# Substitutions in a minibinder against a Streptomyces HEAT repeat domain-containing protein

Target, a HEAT repeat domain-containing protein from Streptomyces: MLSWEKWDALVAAETEIARLRVDVNQLPMRAEVIERAVKCTAPWERSTALTFLQDFPEEVPRLLELLVDLCLSSRWAPSAREALWSARYDIDAQVLGDVVLRYLADGDVEDYRLLADTLTYIEAWPALGELIAQAGRSDDAEVREIGEELARSYRGLLP

Starting minibinder: SLELSLELLRETKQLWPRFLFRRKQVQAQDWENGNLDPVSDDEQAAYAEYQREYAAIRRAAAAR

Modelled complex:
Amino acid sequence: MLSWEKWDALVAAETEIARLRVDVNQLPMRAEVIERAVKCTAPWERSTALTFLQDFPEEVPRLLELLVDLCLSSRWAPSAREALWSARYDIDAQVLGDVVLRYLADGDVEDYRLLADTLTYIEAWPALGELIAQAGRSDDAEVREIGEELARSYRGLLP
Amino acid sequence: SLELSLELLRETKQLWPRFLFRRKQVQAQDWENGNLDPVSDDEQAAYAEYQREYAAIRRAAAAR
């Protein structure tokens, strides 16, 4: 029984974290607090915010641009995708498409790949269709080829 | 073609839980070694492996 004190301490800490998360979720300025933390480059600030959004996703729709931007980051993309996934039924498809197209306006082939992977992960098929259409209009042949490949791969799911 | 797109979705969806499990293993090892970062270079490497597997599955599906 060498670890009972450490186990009890862990349980107490988890309980306190749960209480604090409820308190944060009830703040009048919840949106501003979370937005600041998502923007923060300090890893624990941002990680705490992204984890919070996965479980309390109400603010995700208004943070959509920030989260889409983080999906371009190899460090933050998995956590940002999970936050987007948690709120997928509350995200307006046209708004999401508009955000993605703005990021791709001068995006390279890698930006197209990363955002396409995000859109397929969260099953945002209308927005993926818009990405594919924009890829087809690109001056970059690699971008056009990505669009053609995506159209073939997801044909049955695209609107 | 709907059948092919659904098979692609199924195959790639199966990768995600495996990636999440590997990310937790990597994080636990980093923490045991004293690196308490919430997202480490080793976790980024695990994500890159997932991206390569996903792309390979997608490419194979597009060839069909």
């Amino acid at each position: 029984m060498l670890s009972w004190e450490k186990w009890d301490a862990l349980v107490a800490a988890e309980t306190e974290i749960a209480r604090l998360r409820v308190d944060v979720n009830q703040l009048p300025m919840r949106a501003e607090v979370i937005e600041r933390a998502v923007k923060c480059t300090a890893p624990w600030e941002r990680s705490t915010a992204l984890t919070f959004l996965q479980d309390f996703p109400e603010e995700v729709p208004r943070l959509l641009e920030l989260l889409v931007d983080l999906c371009l980051s190899s460090r933050w993309a998995p956590s940002a995708r999970e936050a987007l996934w948690s709120a997928r039924y509350d995200i307006d498809a046209q708004v999401l498409g508009d955000v993605v197209l703005r990021y791709l306006a001068d995006g390279d082939v890698e930006d197209y790949r990363l955002l396409a992977d995000t859109l397929t992960y969260i099953e945002a098929w209308p927005a993926l269709g818009e990405l594919i259409a924009q890829a087809g209009r690109s001056d970059d042949a690699e971008v056009r080829e990505i669009g053609e490949e995506l159209a073939r791969s997801y044909r049955g799911l695209l609107p | 073609s709907l059948e092919l797109s659904l098979e692609l979705l199924r195959e790639t969806k199966q990768l995600w839980p495996r990636f999440l499990f590997r990310r937790k293993q990597v994080q636990a090892q980093d923490w045991e070694n004293g690196n308490l970062d919430p997202v480490s270079d080793d976790e980024q490497a695990a994500y890159a492996e997932y991206q390569r597997e996903y792309a390979a599955i997608r490419r194979a599906a597009a060839a069909r």

All structures and binding changes described here are computational predictions, not experimental observations.

## Along the binder's helices

The first variant puts leucine in place of the binder's Arg23, threonine in place of Asp41 and glutamate in place of Gln44. Arg23 grazes target Pro78 and Ser79, Asp41 has no lasting contact, and Gln44 hydrogen-bonds to target Ser74 while resting against Arg75. The variant ranks far lower than the start. None of the new side chains holds the target, and the binder shifts, losing hydrogen bonds to target Trp44, Glu82 and Gly156. No single substitution can be blamed.

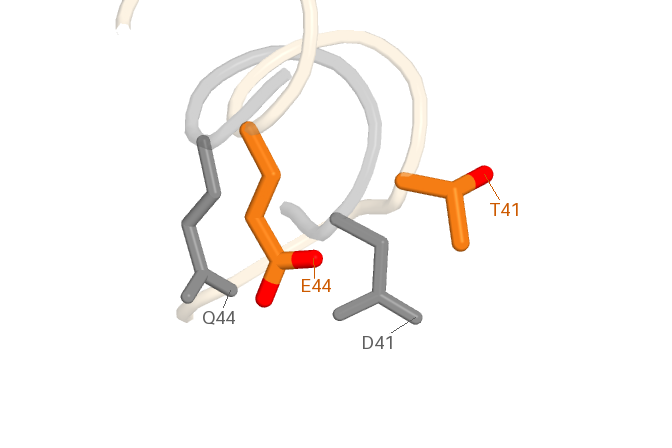
Glutamate for Gln44 and threonine for Asp41, with the old binder overlaid on the new pose; old side chains are gray, new ones orange, and target residues blue, though none is near enough to appear here. Only one of the repeated predictions is pictured each time, with dashes for its possible hydrogen bonds; the text goes by what most predictions agree on, which may be fewer bonds.

Next, aspartate replaces Phe19, phenylalanine replaces Tyr54 and glutamate replaces Ala62. Phe19 lies on target Pro78, Tyr54 touches target Asp117 and hydrogen-bonds to Thr120 and Tyr154, and Ala62 brushes target Glu149, Arg152 and Ser153. The expected result is a much weaker binder, with no reliable placement. A carboxylate may suit neither the nonpolar proline nor the neighborhood of Glu149.

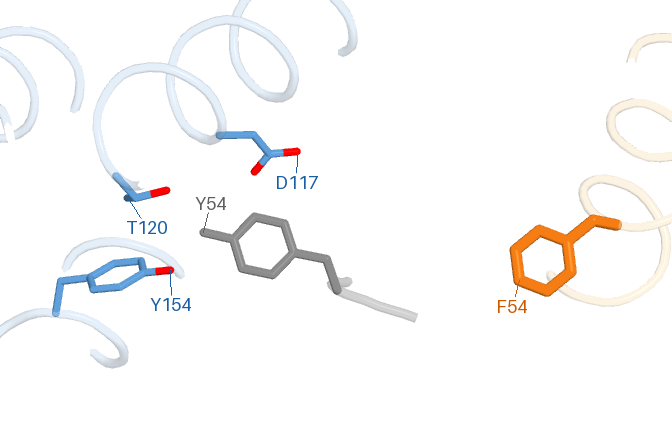
Phenylalanine for Tyr54, overlaid on the earlier pose beside target Asp117, Thr120 and Tyr154.

Tyrosine now takes the place of Leu2, which contacts target Gly156 and Leu157, and aspartate that of Arg58, which forms salt bridges with target Asp117 and Glu149. This pair ranks far lower, and its position on the target is uncertain. Repulsion between Asp58 and those acids is a plausible cause, though Tyr2 may contribute.

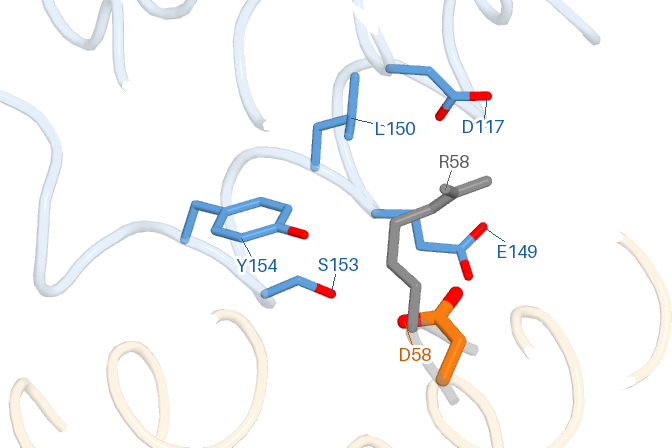
Aspartate for Arg58, with target Asp117, Glu149, Leu150, Ser153 and Tyr154.

Another variant has arginine in place of Leu2, beside the same target Gly156 and Leu157, and glutamate in place of both Leu4 and Ala55, neither of which keeps a contact. It ranks higher and becomes the best design so far. Arg2 hydrogen-bonds to the backbone of Gly156, Glu4 stays free, and Glu55 forms a salt bridge with target Arg113, although it also nears the like-charged Asp117. The new polar contacts may help, but their shares are unresolved.

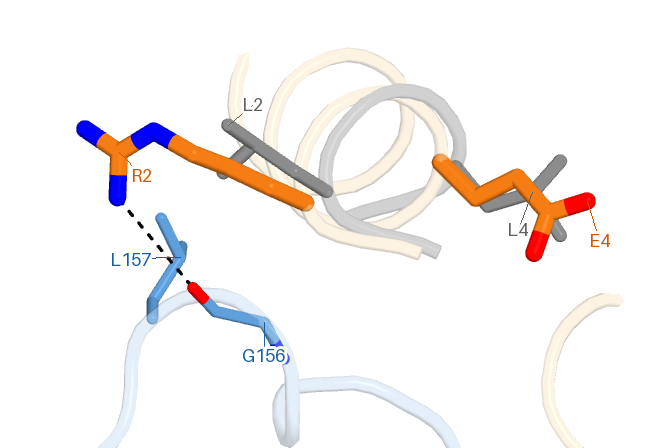
Arginine for Leu2 and glutamate for Leu4, with target Gly156 and Leu157.

## The connecting loop and the helix ends

Serine goes in place of Arg2, tryptophan in place of Pro38 and glutamine in place of Ala62. Arg2 holds the backbone of target Gly156, Pro38 in the binder's loop nestles against target Pro43, Trp44 and Ser47, and Ala62 meets target Glu149 and Arg152. A weaker binder is expected. Trp38 additionally reaches target Trp76 and Gln62 hydrogen-bonds to target Glu149 and Ser153, but Ser2 hardly reaches Gly156. Losing that hydrogen bond, or the proline's rigidity, may outweigh the gains.

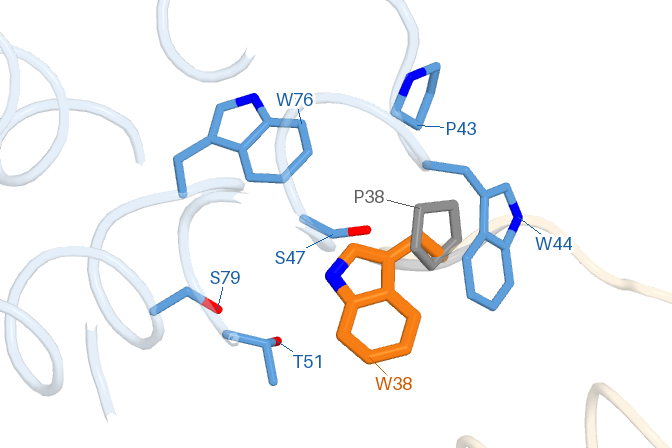
Tryptophan for Pro38, with target Pro43, Trp44, Ser47, Thr51, Trp76 and Ser79.

Phenylalanine then replaces Leu36, whose backbone hydrogen-bonds to target Trp44, and alanine replaces Glu55, the partner of target Arg113. The rank is essentially unchanged, and neither substitution is kept. Phe36 makes the same bond, which needs no particular side chain. Ala55 loses the salt bridge, but binder Arg58 regains one with target Asp117, perhaps compensating.

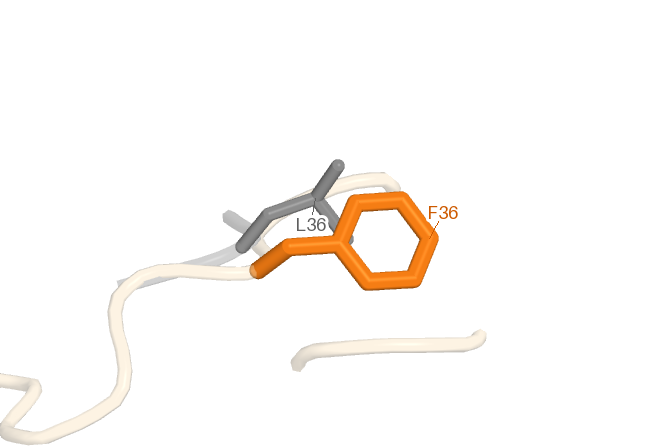
Phenylalanine for Leu36, with no target residue near enough to draw.

## The second helix and its neighbors

The following variant places tryptophan at Arg58 and lysine at Arg59. Both arginines pair with target Glu149 but sit near the positive target Arg113, and Arg58 also lies against target Leu150 and Tyr154. Ranking higher, this becomes the best design so far. Trp58 hydrogen-bonds to target Asp117 and spreads over Ile146, Glu149, Leu150 and Tyr154, while Lys59 retains the salt bridge to Glu149. Covering nonpolar surface and easing repulsion from Arg113 could both contribute.

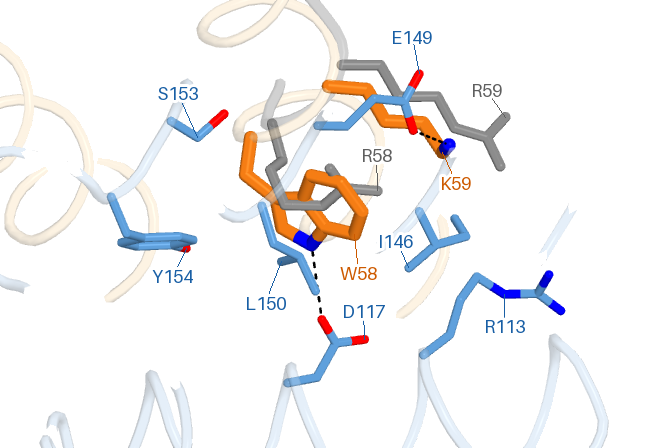
Tryptophan for Arg58 and lysine for Arg59, with target Arg113, Asp117, Ile146, Glu149, Leu150, Ser153 and Tyr154.

Alanine in place of Pro17 and arginine in place of Lys24 alter positions with no stable contact. They come with leucine in place of Tyr54, which touches target Asp117 and hydrogen-bonds to Thr120 and the Tyr121 backbone. The variant is expected to be a stronger binder, and all three substitutions carry forward. Leu54 keeps only the Asp117 contact, and binder Tyr50 now hydrogen-bonds to that aspartate too. The contacts do not clearly explain the gain; Ala17, itself clear of the target, may steady the first helix by removing a proline.

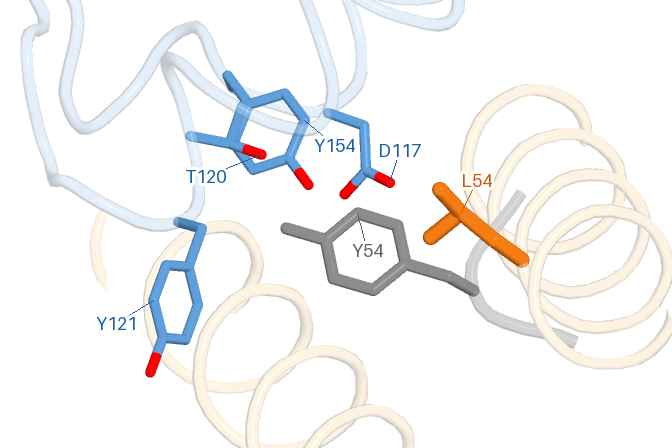
Leucine for Tyr54, with target Asp117, Thr120, Tyr121 and Tyr154.

Asparagine next replaces Asp30, glutamate replaces Gln44 and arginine replaces Lys59. Asp30 has no regular partner, Gln44 engages target Ser74 and Arg75, and Lys59 pairs with target Glu145 and Glu149. The variant ranks about level and is set aside. Asn30 remains free, and Glu44 keeps the Ser74 bond and adds a salt bridge to Arg75, while Arg59 loses its partners. Gain and loss may cancel, and glutamate at 44 appears tolerable in this setting.

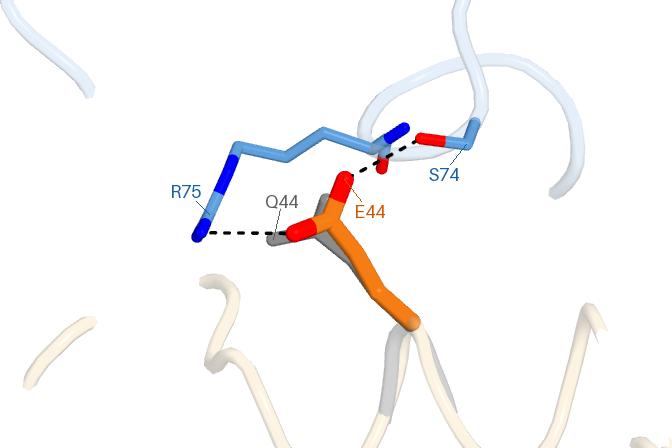
Glutamate for Gln44, with target Ser74 and Arg75.

Arginine is tried in place of both Lys13 and Leu54, with isoleucine in place of Leu36. Lys13 holds target Tyr121 and Glu123, Leu54 touches target Asp117, and Leu36 bonds through its backbone to target Trp44. No appreciable change in binding is predicted, so the best design so far stands. The old contacts survive, Arg13 also reaches target Trp85, and Arg54 forms a salt bridge with Asp117. The cost of taking charged groups out of water may offset these additions.

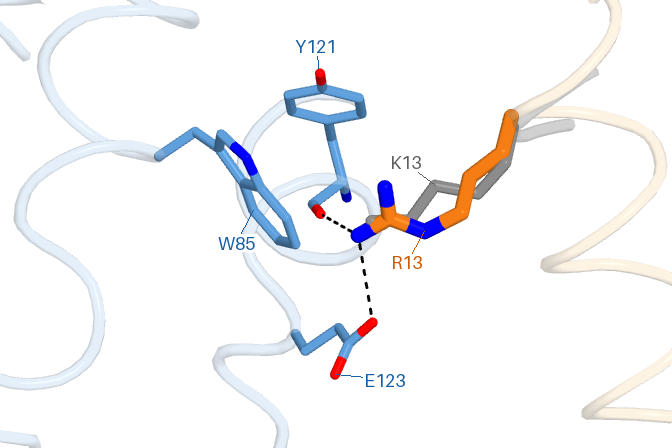
Arginine for Lys13, with target Trp85, Tyr121 and Glu123.

Glutamine takes the place of Asp41, at the fringe of target Arg75, and lysine that of Trp58, which now covers target Arg113, Ala116, Asp117, Leu150 and Tyr154. The ranking holds about steady, and the pair is not adopted. Gln41 makes no lasting contact, and Lys58 trades the ring's broad coverage for a salt bridge with Asp117. This partly acidic, partly nonpolar site seems to accept either kind of interaction.

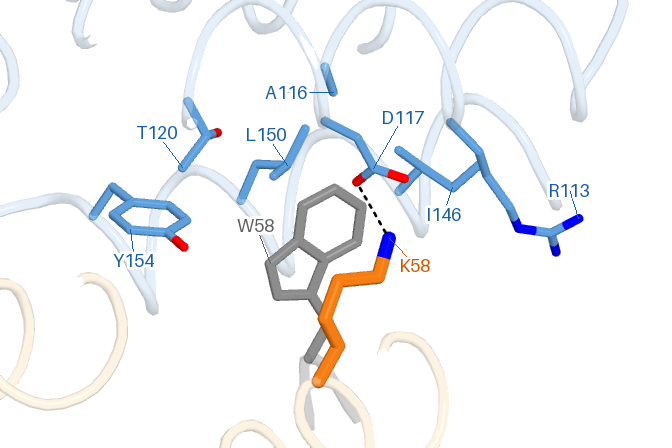
Lysine for Trp58, with target Arg113, Ala116, Asp117, Thr120, Ile146, Leu150 and Tyr154.

Valine replaces Leu6, tryptophan replaces Tyr50 and isoleucine replaces Lys59. Leu6 leans on target Leu157, Tyr50 hydrogen-bonds to target Arg81 and Asp117, and Lys59 pairs with target Glu145 and Glu149. This combination ranks far lower and finds no dependable pose. It shortens a nonpolar side chain and removes both a hydroxyl and a charge, any of which could matter.

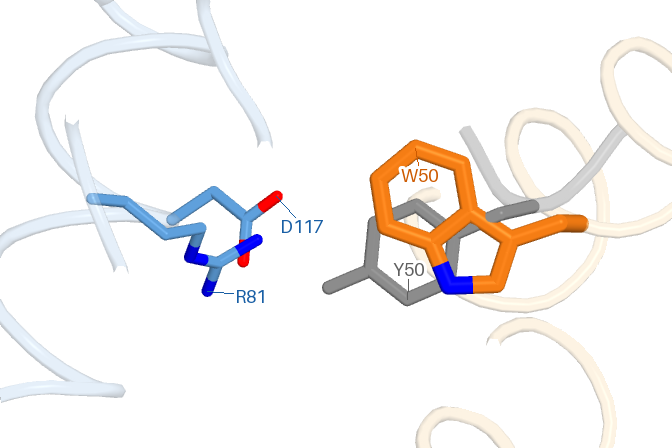
Tryptophan for Tyr50, overlaid on the earlier pose beside target Arg81 and Asp117.

## The loop and the middle of the interface

Asparagine goes in place of Arg2, by now only skimming target Gly156 and Leu157, and phenylalanine in place of Pro38, against target Pro43, Trp44 and Ser47. The variant ranks lower. Asn2 is just as marginal, while Phe38 exchanges target Trp44 for Trp76 and bonds through its backbone to Arg75. Binder Val39 and Gln44 lose their hydrogen bonds to target Arg75 and Ser74. A large ring probably disturbs the loop, although both aromatic variants at 38 also replace Arg2.

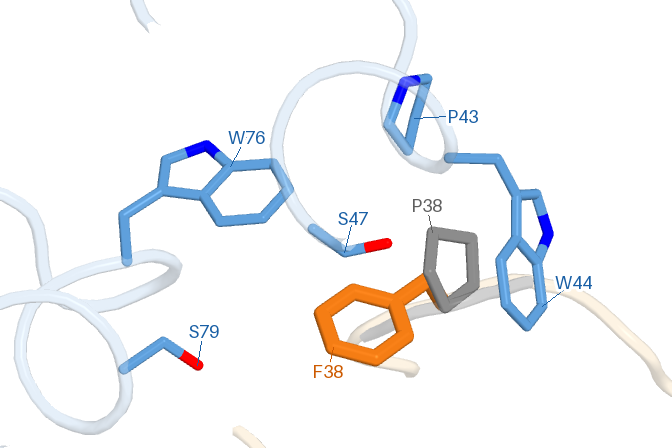
Phenylalanine for Pro38, with target Pro43, Trp44, Ser47, Trp76 and Ser79.

Methionine then replaces both Gln44 and Glu55, and alanine replaces Tyr47. Gln44 engages target Ser74 and Arg75, Tyr47 lies across target Ser74, Ala77 and Pro78, and Glu55 pairs with target Arg113. A much weaker binder is expected, without a trustworthy arrangement on the target. Since an earlier variant tolerates losing Glu55, the missing ring at 47 and polar group at 44 are likelier causes.

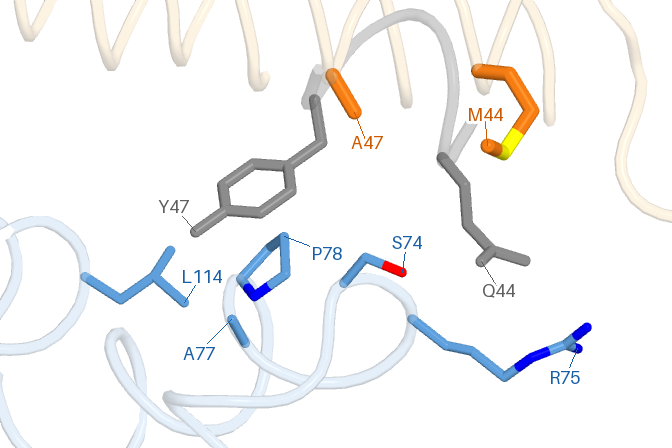
Alanine for Tyr47 and methionine for Gln44, overlaid on the earlier pose with target Ser74, Arg75, Ala77, Pro78 and Leu114.

Arginine in place of Lys13 and Trp58 comes with glutamate in place of Val39. Lys13 holds target Tyr121 and Glu123, Trp58 covers the patch around target Asp117 and Leu150, and Val39 rests on target Arg75 and Trp76. The result ranks lower. Arg13 again reaches target Trp85, Glu39 adds a hydrogen bond to target Ser79, and Arg58 pairs with Asp117, which binder Tyr50 releases. Reduced packing around 58 or a charge against Trp76 could be responsible, but neither is isolated.

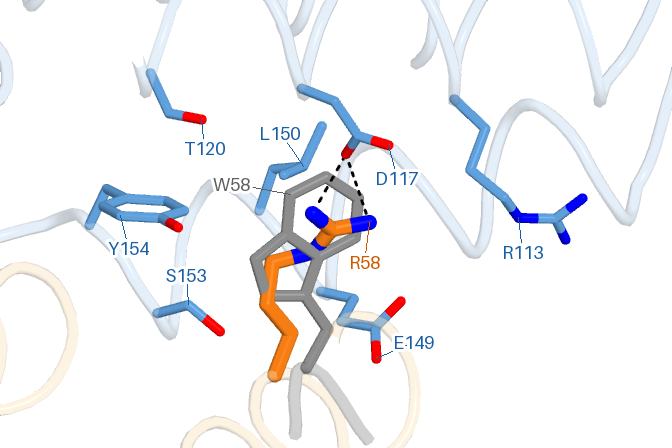
Arginine for Trp58, with target Arg113, Asp117, Thr120, Glu149, Leu150, Ser153 and Tyr154.

In the first helix, asparagine replaces Lys13, leucine replaces Trp16 and phenylalanine replaces Leu20. Lys13 forms a salt bridge with target Glu123, Trp16 sits against target Pro78, Arg81 and Tyr121 and hydrogen-bonds to Glu82, and Leu20 only skirts Glu82. The variant ranks far lower, with no convincing pose. Losing the charge and the indole together likely strips this helix of important anchors.

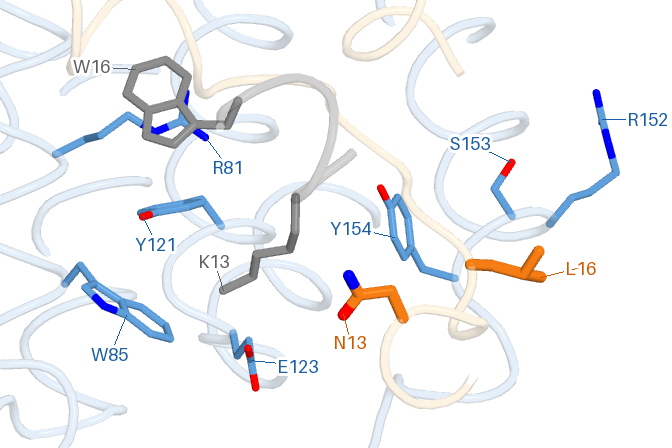
Asparagine for Lys13 and leucine for Trp16, overlaid on the earlier pose with target Arg81, Trp85, Tyr121, Glu123, Arg152, Ser153 and Tyr154.

## The whole interface

The best design overall carries Arg2, Glu4, Ala17, Arg24, Leu54, Glu55, Trp58 and Lys59. It ranks far higher than the start, and its interface is predicted with confidence.

Final design: SREESLELLRETKQLWARFLFRRRQVQAQDWENGNLDPVSDDEQAAYAEYQRELEAIWKAAAAR

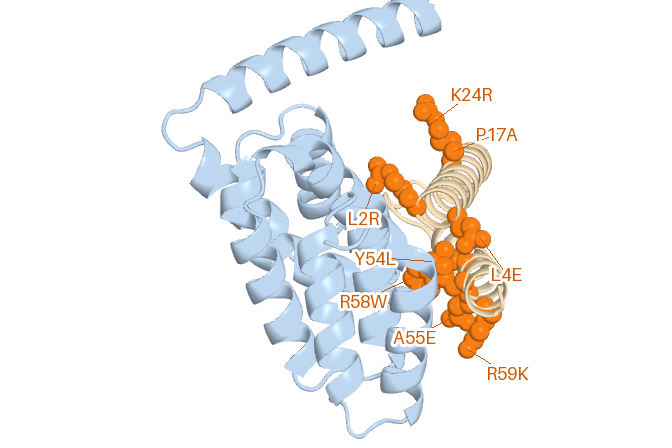
The final complex, with the target pale blue, the binder pale orange and side chains that differ from the start as orange spheres.

Because the substitutions come in groups, preferences at single positions are inferences. On the binder's first helix, the predictions favor Ser5 and leucines at 6, 8 and 9 against target Glu123, Trp125 and the stretch from Ser153 to Leu157. They also favor lysine or arginine at 13 for target Glu123, and aromatic rings at 16 and 19 around target Pro78. In the loop, Pro38 and Val39 suit the surface around target Trp44 and Trp76, while position 36 works through its backbone and accepts several nonpolar side chains.

On the second helix, the predictions favor a hydrogen-bonding side chain at 44 for target Ser74, tyrosine at 47 over target Ala77 and Pro78, and tyrosine at 50 between target Arg81 and Asp117. Position 54 accepts leucine or arginine. Tryptophan or lysine suits 58, and Lys59 complements target Glu145 and Glu149. The predictions argue against acids at 19, 58 and 62, bulky rings at 38 and shrinking the aromatics at 16 and 47, and they give no reason to value an added contact for its own sake.